Substitutions in a minibinder against a bacterial MaoC family dehydratase

The target is a bacterial MaoC family dehydratase, with the sequence: MADFAFSSYVQVGEHRYRERFGLDFEDFVVGQVFKHRPGLTISQQDNVEESMDTLNQAMIHFDAHYASKTEFQRPLVVSTLTLQRLIGMTWKTFAKRVRILGWADISMTRPVFGGDTLYAETEIKDAQDIPGNPTCGKLTVITKGINQDGTMICSMEYDMLVYRRGAVPFENAGY

The starting minibinder is: GIEDFRAKLRAFFQELLEVFEKHKVKLSLDEVKKKVNEVYRELMERYKDDPEAQDAINEAYMFVMAQVDDYFNYDRR

Predicted starting complex, target first:
Amino acid sequence: MADFAFSSYVQVGEHRYRERFGLDFEDFVVGQVFKHRPGLTISQQDNVEESMDTLNQAMIHFDAHYASKTEFQRPLVVSTLTLQRLIGMTWKTFAKRVRILGWADISMTRPVFGGDTLYAETEIKDAQDIPGNPTCGKLTVITKGINQDGTMICSMEYDMLVYRRGAVPFENAGY
Amino acid sequence: GIEDFRAKLRAFFQELLEVFEKHKVKLSLDEVKKKVNEVYRELMERYKDDPEAQDAINEAYMFVMAQVDDYFNYDRR
Repeated sequence: MADFAFSSYVQVGEHRYRERFGLDFEDFVVGQVFKHRPGLTISQQDNVEESMDTLNQAMIHFDAHYASKTEFQRPLVVSTLTLQRLIGMTWKTFAKRVRILGWADISMTRPVFGGDTLYAETEIKDAQDIPGNPTCGKLTVITKGINQDGTMICSMEYDMLVYRRGAVPFENAGY
Repeated sequence: GIEDFRAKLRAFFQELLEVFEKHKVKLSLDEVKKKVNEVYRELMERYKDDPEAQDAINEAYMFVMAQVDDYFNYDRR
């Protein structure tokens, strides 16, 4: 047992500490569910900037006068913004992710509007060793986006490559 | 280079969505998703030994799938 425990730090020498950066591949067990916090409120300004930055010219996202005449009655948040923010919210859990390997599904299930607060939650669906790879494993997860009302607005199923314990190049990078 | 490849992928998937939108009275959302997923799987297999290409394909897929509901949800109103 450690002489003391900081949830945010790992001791790496006498009076020397580094931040804990996510979980190792070996820490994940099928059926675990992680509620990622904090949540994030998306502003309509964020939405306009995403539309312009990605050249998404669907007026429903950035023309409030037009949007007011639609069934939604206000600008709809660009789905790429929603996805990017949800993946970003998983960082503290998956900071040792090397890359996303591929997608089984992405579904936008409810509209998102400026002023909505999003939360992310991830379930571990599978964890497999990669033959011939001693440094990483393959993790399959479903990440759900959930709004302030508890409604699922997005679901993503994807595989990722995650460093195994001890494989992250912390010492080589001066951490 | 890889940046040119990324731009061409985005243009290809965006053009594919526009074709599906023009024909949405004949295609369901599920059928469009199925077609996009088939194209995605084909590209990932073609470039299975090229991690940079795979990253670009994954980025394009995320972009396209994020917009599929936008194109088809407006049809139901």

All structures and outcomes here are computed predictions of the interface, and none has been tested by experiment.

Q: What does Y40H, in the binder's second helix, do in trial 1?

A: The modelled interface deteriorates. The binder's Tyr40 lies against target Trp103 and hydrogen-bonds to its backbone, whereas the histidine variant has no dependable placement on the target. The shorter ring may be unable to reach that backbone. The starting design remains the running best.

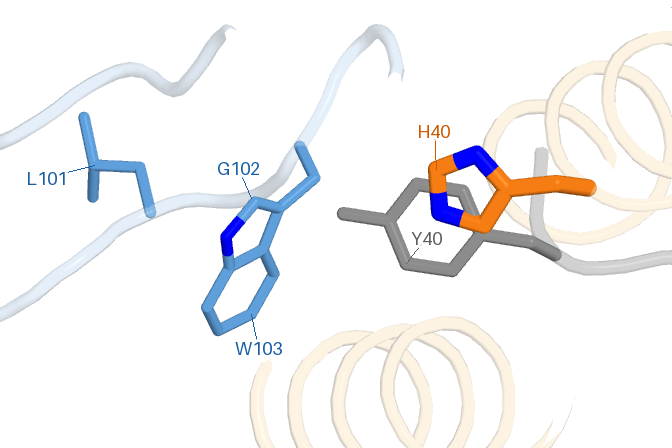
Y40H near target Leu101, Gly102 and Trp103, with the old side chain gray, the new one orange and target residues blue. Throughout, dashed lines are the polar contacts of just the one model drawn; the text follows the consensus of the predictions, so the two can differ.

Q: How does Y40M + Y74Q fare in trial 2?

A: The modelled interface deteriorates sharply, and the pair is dropped. Besides removing the ring beside target Trp103, it takes away Tyr74, a binder loop residue resting on target Ile60, Phe72 and Leu76. Polar glutamine seems a poor match for that greasy patch, but no reliable complex is predicted, and neither substitution can be blamed alone.

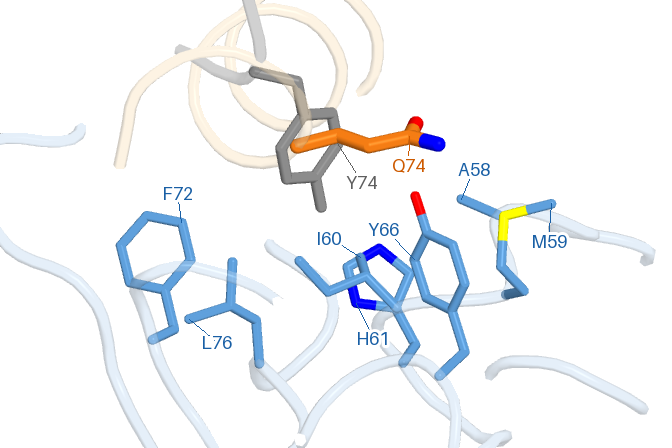
Y74Q with nearby target residues including Ile60, Phe72 and Leu76.

Q: Trial 3 combines F5Y + P51E, in the binder's first and third helices. What happens?

A: The modelled interface improves. Neither residue at binder position 5 keeps in contact with the target. Pro51 only grazes target Arg99, while Glu51 lies against it and hydrogen-bonds to it through the binder's backbone. An acidic residue plausibly suits this positive neighbour, although the trial cannot divide the credit. Both substitutions enter the running best.

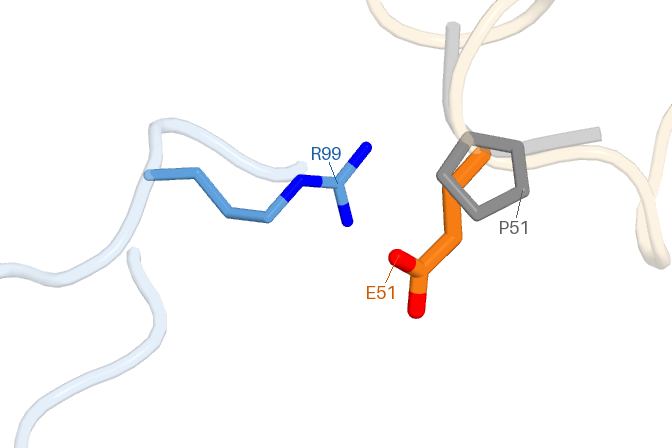
P51E beside target Arg99.

Q: What comes of K33L + E51D in trial 4?

A: There is a large deterioration in the modelled interface. In the running best, Lys33 of the binder's second helix forms a salt bridge with target Asp105 and hydrogen bonds with Ser107 and the Ile106 backbone. A leucine side chain can make none of these, and aspartate shortens the residue facing target Arg99. Either loss could matter, since the variant cannot be placed with confidence. It is discarded.

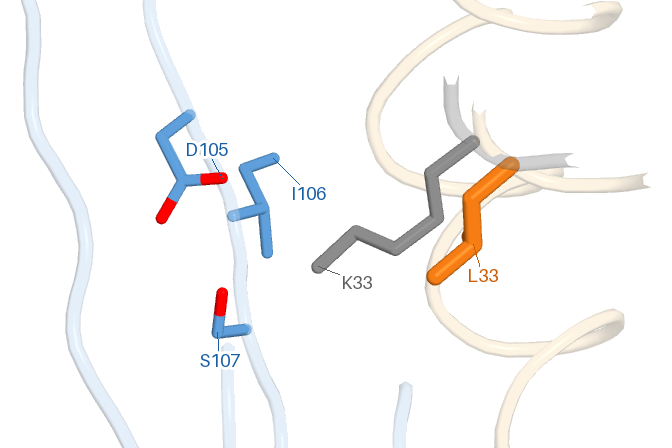
K33L near target Asp105, Ile106 and Ser107.

Q: And E59Q, in the binder's third helix, in trial 5?

A: The modelled interface deteriorates, so Glu59 stays. The substitution removes a negative charge while keeping nearly the same shape. Neither residue touches the target consistently, and the contacts leave the result unexplained.

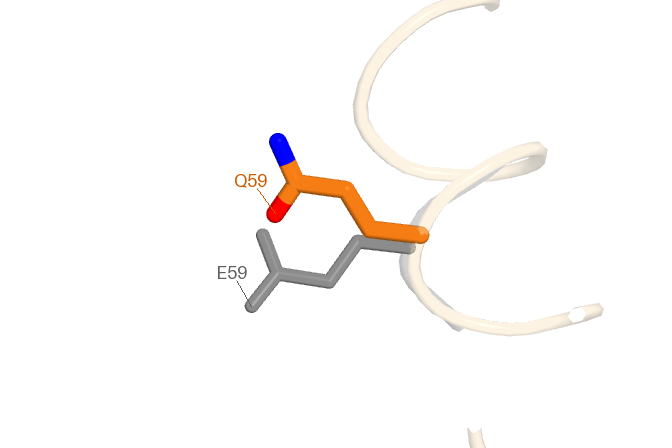
E59Q, with no target residue close enough to draw.

Q: What is the effect of Y40W in trial 6?

A: It makes the modelled interface deteriorate severely, and no trustworthy arrangement of the two chains emerges. Tryptophan is aromatic, but it is bulkier than tyrosine and holds its hydrogen-bond donor in a different place. The site beside target Trp103 apparently asks for more than an aromatic surface. The binder keeps Tyr40.

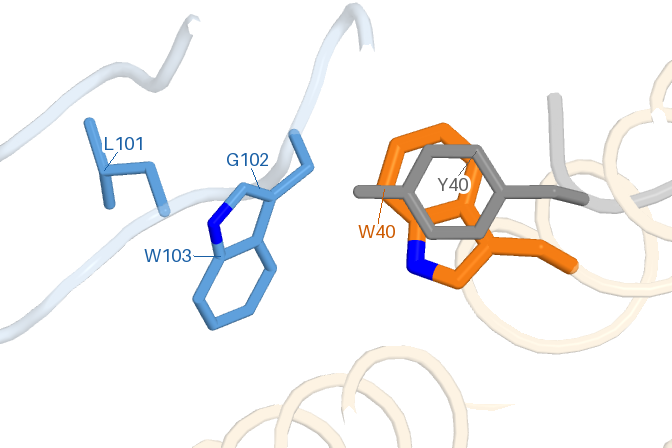
Y40W near target Leu101, Gly102 and Trp103.

Q: Trial 7 makes E51Q. How does it compare with the running best?

A: The modelled interface deteriorates. The binder's Gln51 still rests on target Arg99, with a hydrogen bond from its side chain in place of the one from Glu51's backbone. The two residues are similar in size, which suggests that the negative charge helps near the arginine, even though Glu51 shows no salt bridge. Glutamate is retained.

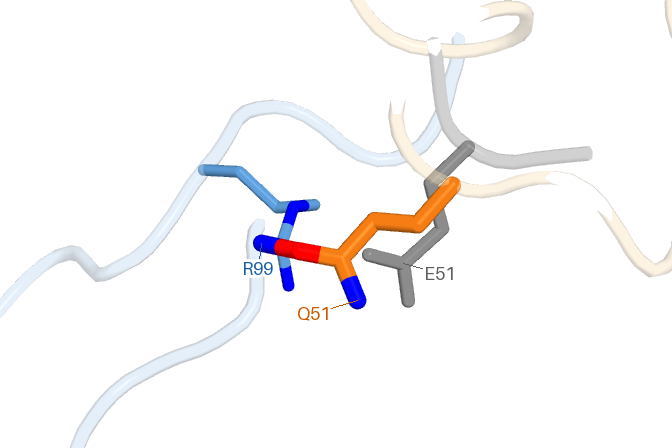
E51Q beside target Arg99.

Q: What happens with N58V, in the binder's third helix, in trial 8?

A: The modelled interface deteriorates greatly. The binder's Asn58 hydrogen-bonds to the backbone of target Leu101 and sits against Trp103. Exposed backbone along a strand needs polar partners, and valine's side chain offers none, which may be why the variant finds no convincing position. The running best stands.

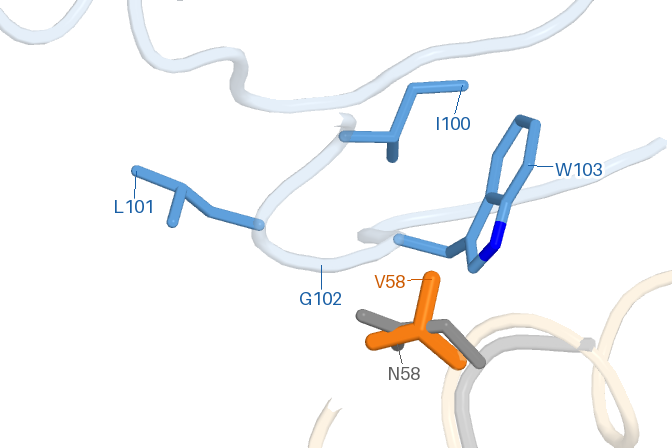
N58V near target Ile100, Leu101, Gly102 and Trp103.

Q: How does the design respond to K33I in trial 9?

A: Its modelled interface deteriorates. The binder's Ile33 makes no lasting contact, giving up the lysine's bonds to target Asp105, Ile106 and Ser107. Binder Met62 and Met65 also lose their packing against target Ile106. At this stage the long, charged lysine appears to help hold the binder against the strand, and it is kept.

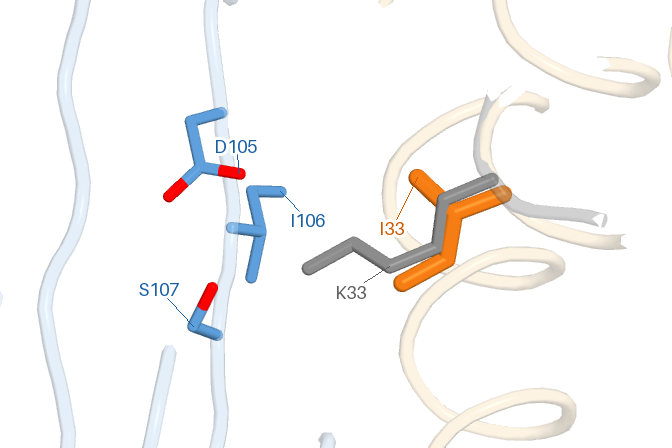
K33I near target Asp105, Ile106 and Ser107.

Q: Trial 10 pairs M44Q + D70K, in the binder's second and third helices. What is the result?

A: The modelled interface deteriorates, and neither substitution is kept. Binder Met44 merely brushes target Leu101, and Gln44 is similarly marginal along Leu101 to Trp103. Binder Asp70 hydrogen-bonds to target Ser79, whereas Lys70 bonds to His61 and lies on Leu76. Elsewhere, binder Tyr74 gains target Arg110 while binder Ala66 loses target Thr80. Loosening around Ser79 and Thr80 is a possible cause, but the two substitutions are not separated.

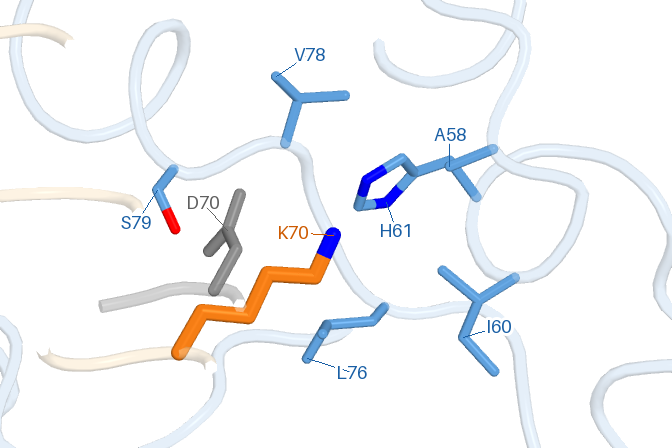
D70K with nearby target residues including His61, Leu76 and Ser79.

Q: What does N58Y + N73T bring in trial 11?

A: A steep deterioration of the modelled interface, with no credible complex predicted. Tyrosine puts a large ring where the binder's compact Asn58 meets the target's Leu101 backbone. Threonine replaces Asn73, a binder loop residue that hydrogen-bonds to the backbone of target Met108. Crowding at one site or a lost bond at either could be responsible. Both asparagines stay.

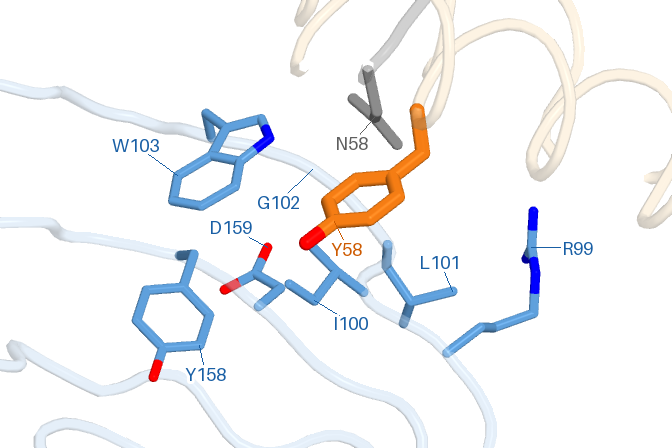
N58Y, laid onto the earlier design's pose, near target residues including Leu101, Trp103, Tyr158 and Asp159.

Q: Where does N58W + M65L, both in the binder's third helix, lead in trial 12?

A: The modelled interface deteriorates heavily, and the pair is set aside. Tryptophan is probably too bulky for the place Asn58 fills beside target Leu101 and Trp103. Leucine is nonpolar like the binder's Met65, which rests on target Ile106, but it is branched and less flexible. The variant's placement is uncertain, and the share of each substitution is unknown.

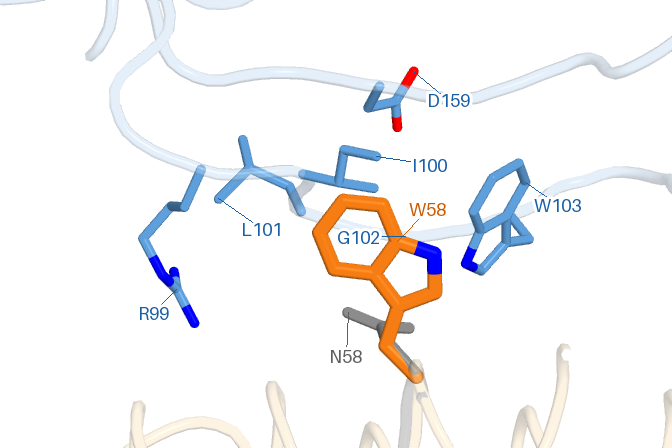
N58W, laid onto the earlier design's pose, near target residues including Leu101, Gly102 and Trp103.

Q: What does D75E, in the loop after the binder's third helix, do in trial 13?

A: The modelled interface is essentially unchanged. Binder Asp75 has no regular partner, while the longer Glu75 reaches target Ala58 and hydrogen-bonds to His61. Binder Asn58 also picks up a bond to the target's Ile100 backbone, and binder Asp70 settles against target Ser79. These additions bring no clear predicted benefit, so Asp75 stays.

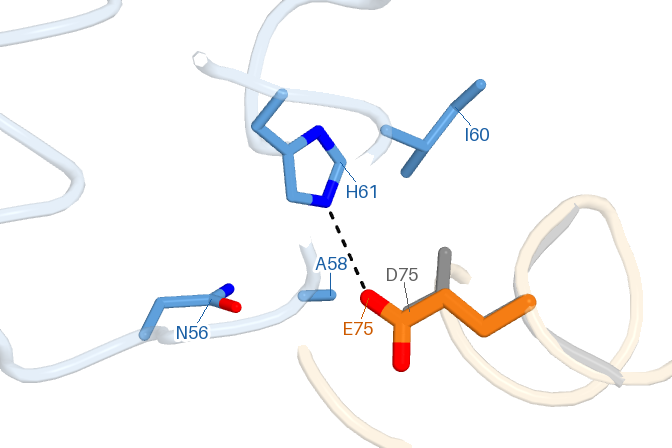
D75E near target Asn56, Ala58, Ile60 and His61.

Q: Trial 14 places D69F in the binder's third helix. How does it turn out?

A: The modelled interface improves, and Phe69 joins the running best. Binder Asp69 touches target Met108 and hydrogen-bonds to its backbone, whereas the phenylalanine spreads across Ile106, Ser107 and Met108. New packing also joins binder Asp70 to target Ser79, binder Asn73 to target Phe72, and binder Tyr74 to target Met108. Binder Lys33 loses its hydrogen bonds to target Ile106 and Ser107. Covering this largely nonpolar stretch with a ring seems to be worth more than the polar bonds given up.

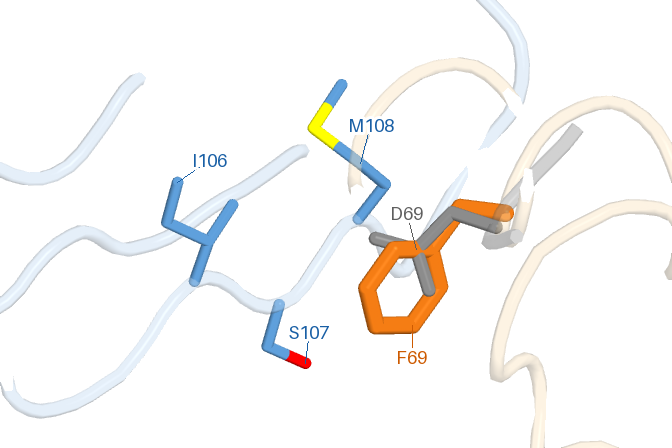
D69F against target Ile106, Ser107 and Met108.

Q: What follows from N58Q in trial 15?

A: The modelled interface deteriorates by a wide margin. Binder Asn58 now bonds to the backbones of target Ile100 and Leu101, and its own backbone bonds to Trp103. Gln58 keeps the Ile100 bond and reaches Gly102, but loses the bonds to Leu101 and Trp103. Binder Met62 and Met65 come off target Ile106, and binder Asp70 loses its packing on target Ser79, although binder Lys33 gains a salt bridge to target Asp105. One extra methylene apparently unsettles the fit along the helix. Asn58 is kept.

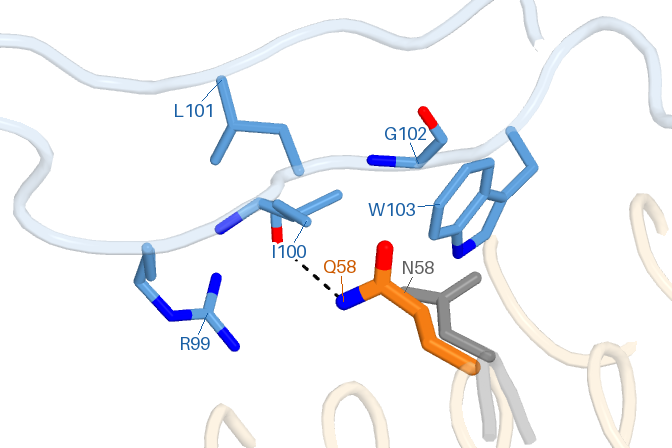
N58Q beside the target strand from Arg99 to Trp103.

Q: How does D70Y perform in trial 16?

A: The modelled interface suffers a major deterioration. Binder Asp70 lies against target Ser79 and bonds to both its side chain and backbone, while Tyr70 rests on Ile60 and His61 instead. Binder Lys33 gains bonds to target Asp105 and Ser107, and binder Asn73 to the Met108 backbone. However, binder Asn58 loses its bond to target Trp103, and binder Met62 and Met65 leave target Ile106. Like lysine earlier, tyrosine abandons Ser79, suggesting that a short hydrogen-bond acceptor fits best. Asp70 remains.

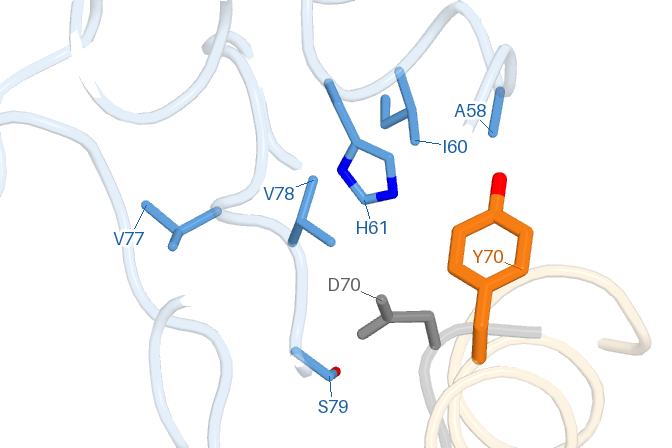
D70Y with nearby target residues including Ile60, His61 and Ser79.

Q: What about Y40F in trial 17?

A: The modelled interface deteriorates strongly, so Tyr40 stays. Binder Phe40 still lies on target Trp103 and also touches Gly102, but it has no hydroxyl to bond with the Trp103 backbone. Binder Glu51 loses its bond to target Arg99, and new bonds from binder Lys33 to target Asp105 and binder Tyr74 to target Ser79 do not compensate. Together with the histidine and tryptophan results, this points to a precisely placed hydroxyl as the important feature.

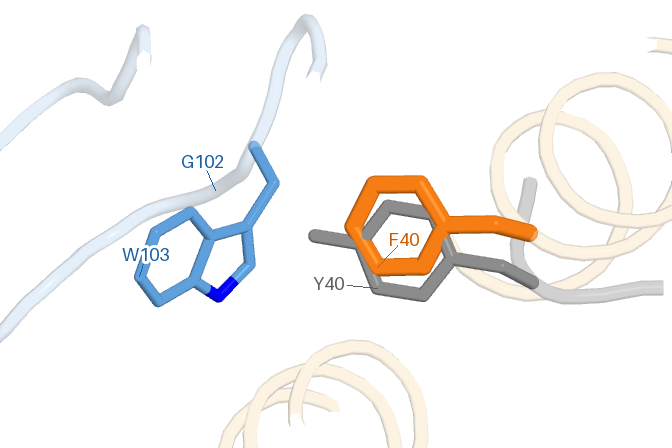
Y40F beside target Gly102 and Trp103.

Q: What does E3A, in the binder's first helix, do in trial 18?

A: The modelled interface improves, and Ala3 is carried forward. Neither glutamate nor alanine has a steady partner on the target, so the contacts offer no explanation. An indirect effect through the binder's helix stability or overall charge is conceivable.

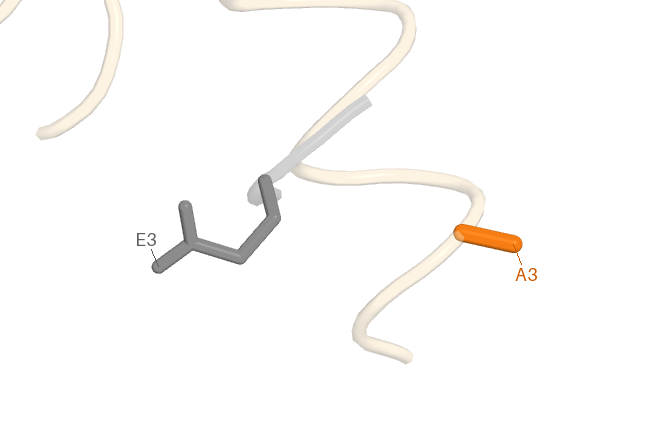
E3A, with the old binder laid onto the new pose and no target residue close enough to draw.

Q: Which design is best overall?

A: The one carrying E3A + F5Y + P51E + D69F. Its modelled interface is greatly improved over the start and is predicted with confidence.

Its sequence is: GIADYRAKLRAFFQELLEVFEKHKVKLSLDEVKKKVNEVYRELMERYKDDEEAQDAINEAYMFVMAQVFDYFNYDRR

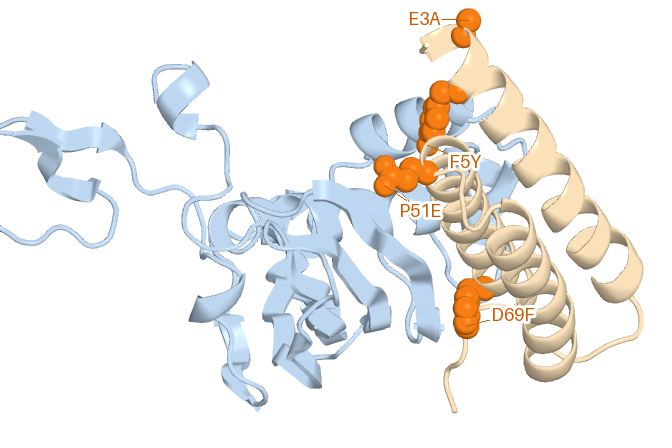
The final complex, with the target pale blue, the binder pale orange and the side chains that differ from the start as orange spheres.

Q: What does this target want from a binder?

A: The predictions favor precise polar partners for the target backbone from Ile100 to Trp103, supplied by binder Tyr40 with its hydroxyl and Asn58 with its short amide. They also favor acidic residues near target Arg99, here Glu51 and Asp55, and a short acceptor, Asp70, at target Ser79.

Between these anchors, they favor nonpolar cover. Binder Tyr61, Met62, Met65 and Phe69 gather around target Ile106, with Phe69 extending to Met108. Binder Phe63 and Ala66 meet target Thr80, and binder Tyr74 lies among target Phe72, Leu76 and Met108 to Pro111. In the binder's loop, Asp75 pairs backbone to backbone with target Met108, and Arg76 forms a salt bridge with target Glu71. Of these positions, only 69 shows a gain from a lone substitution, and several are untested.

The predictions discourage replacing binder Tyr40, even with another aromatic, lengthening Asn58 or making it nonpolar, putting a large residue at 70, and neutralizing Glu51 or Glu59. Lysine is also preferred to isoleucine at binder position 33, though it has no steady contact in the final complex. New contacts alone are a poor guide, particularly when they come at the cost of the packing on target Ile106.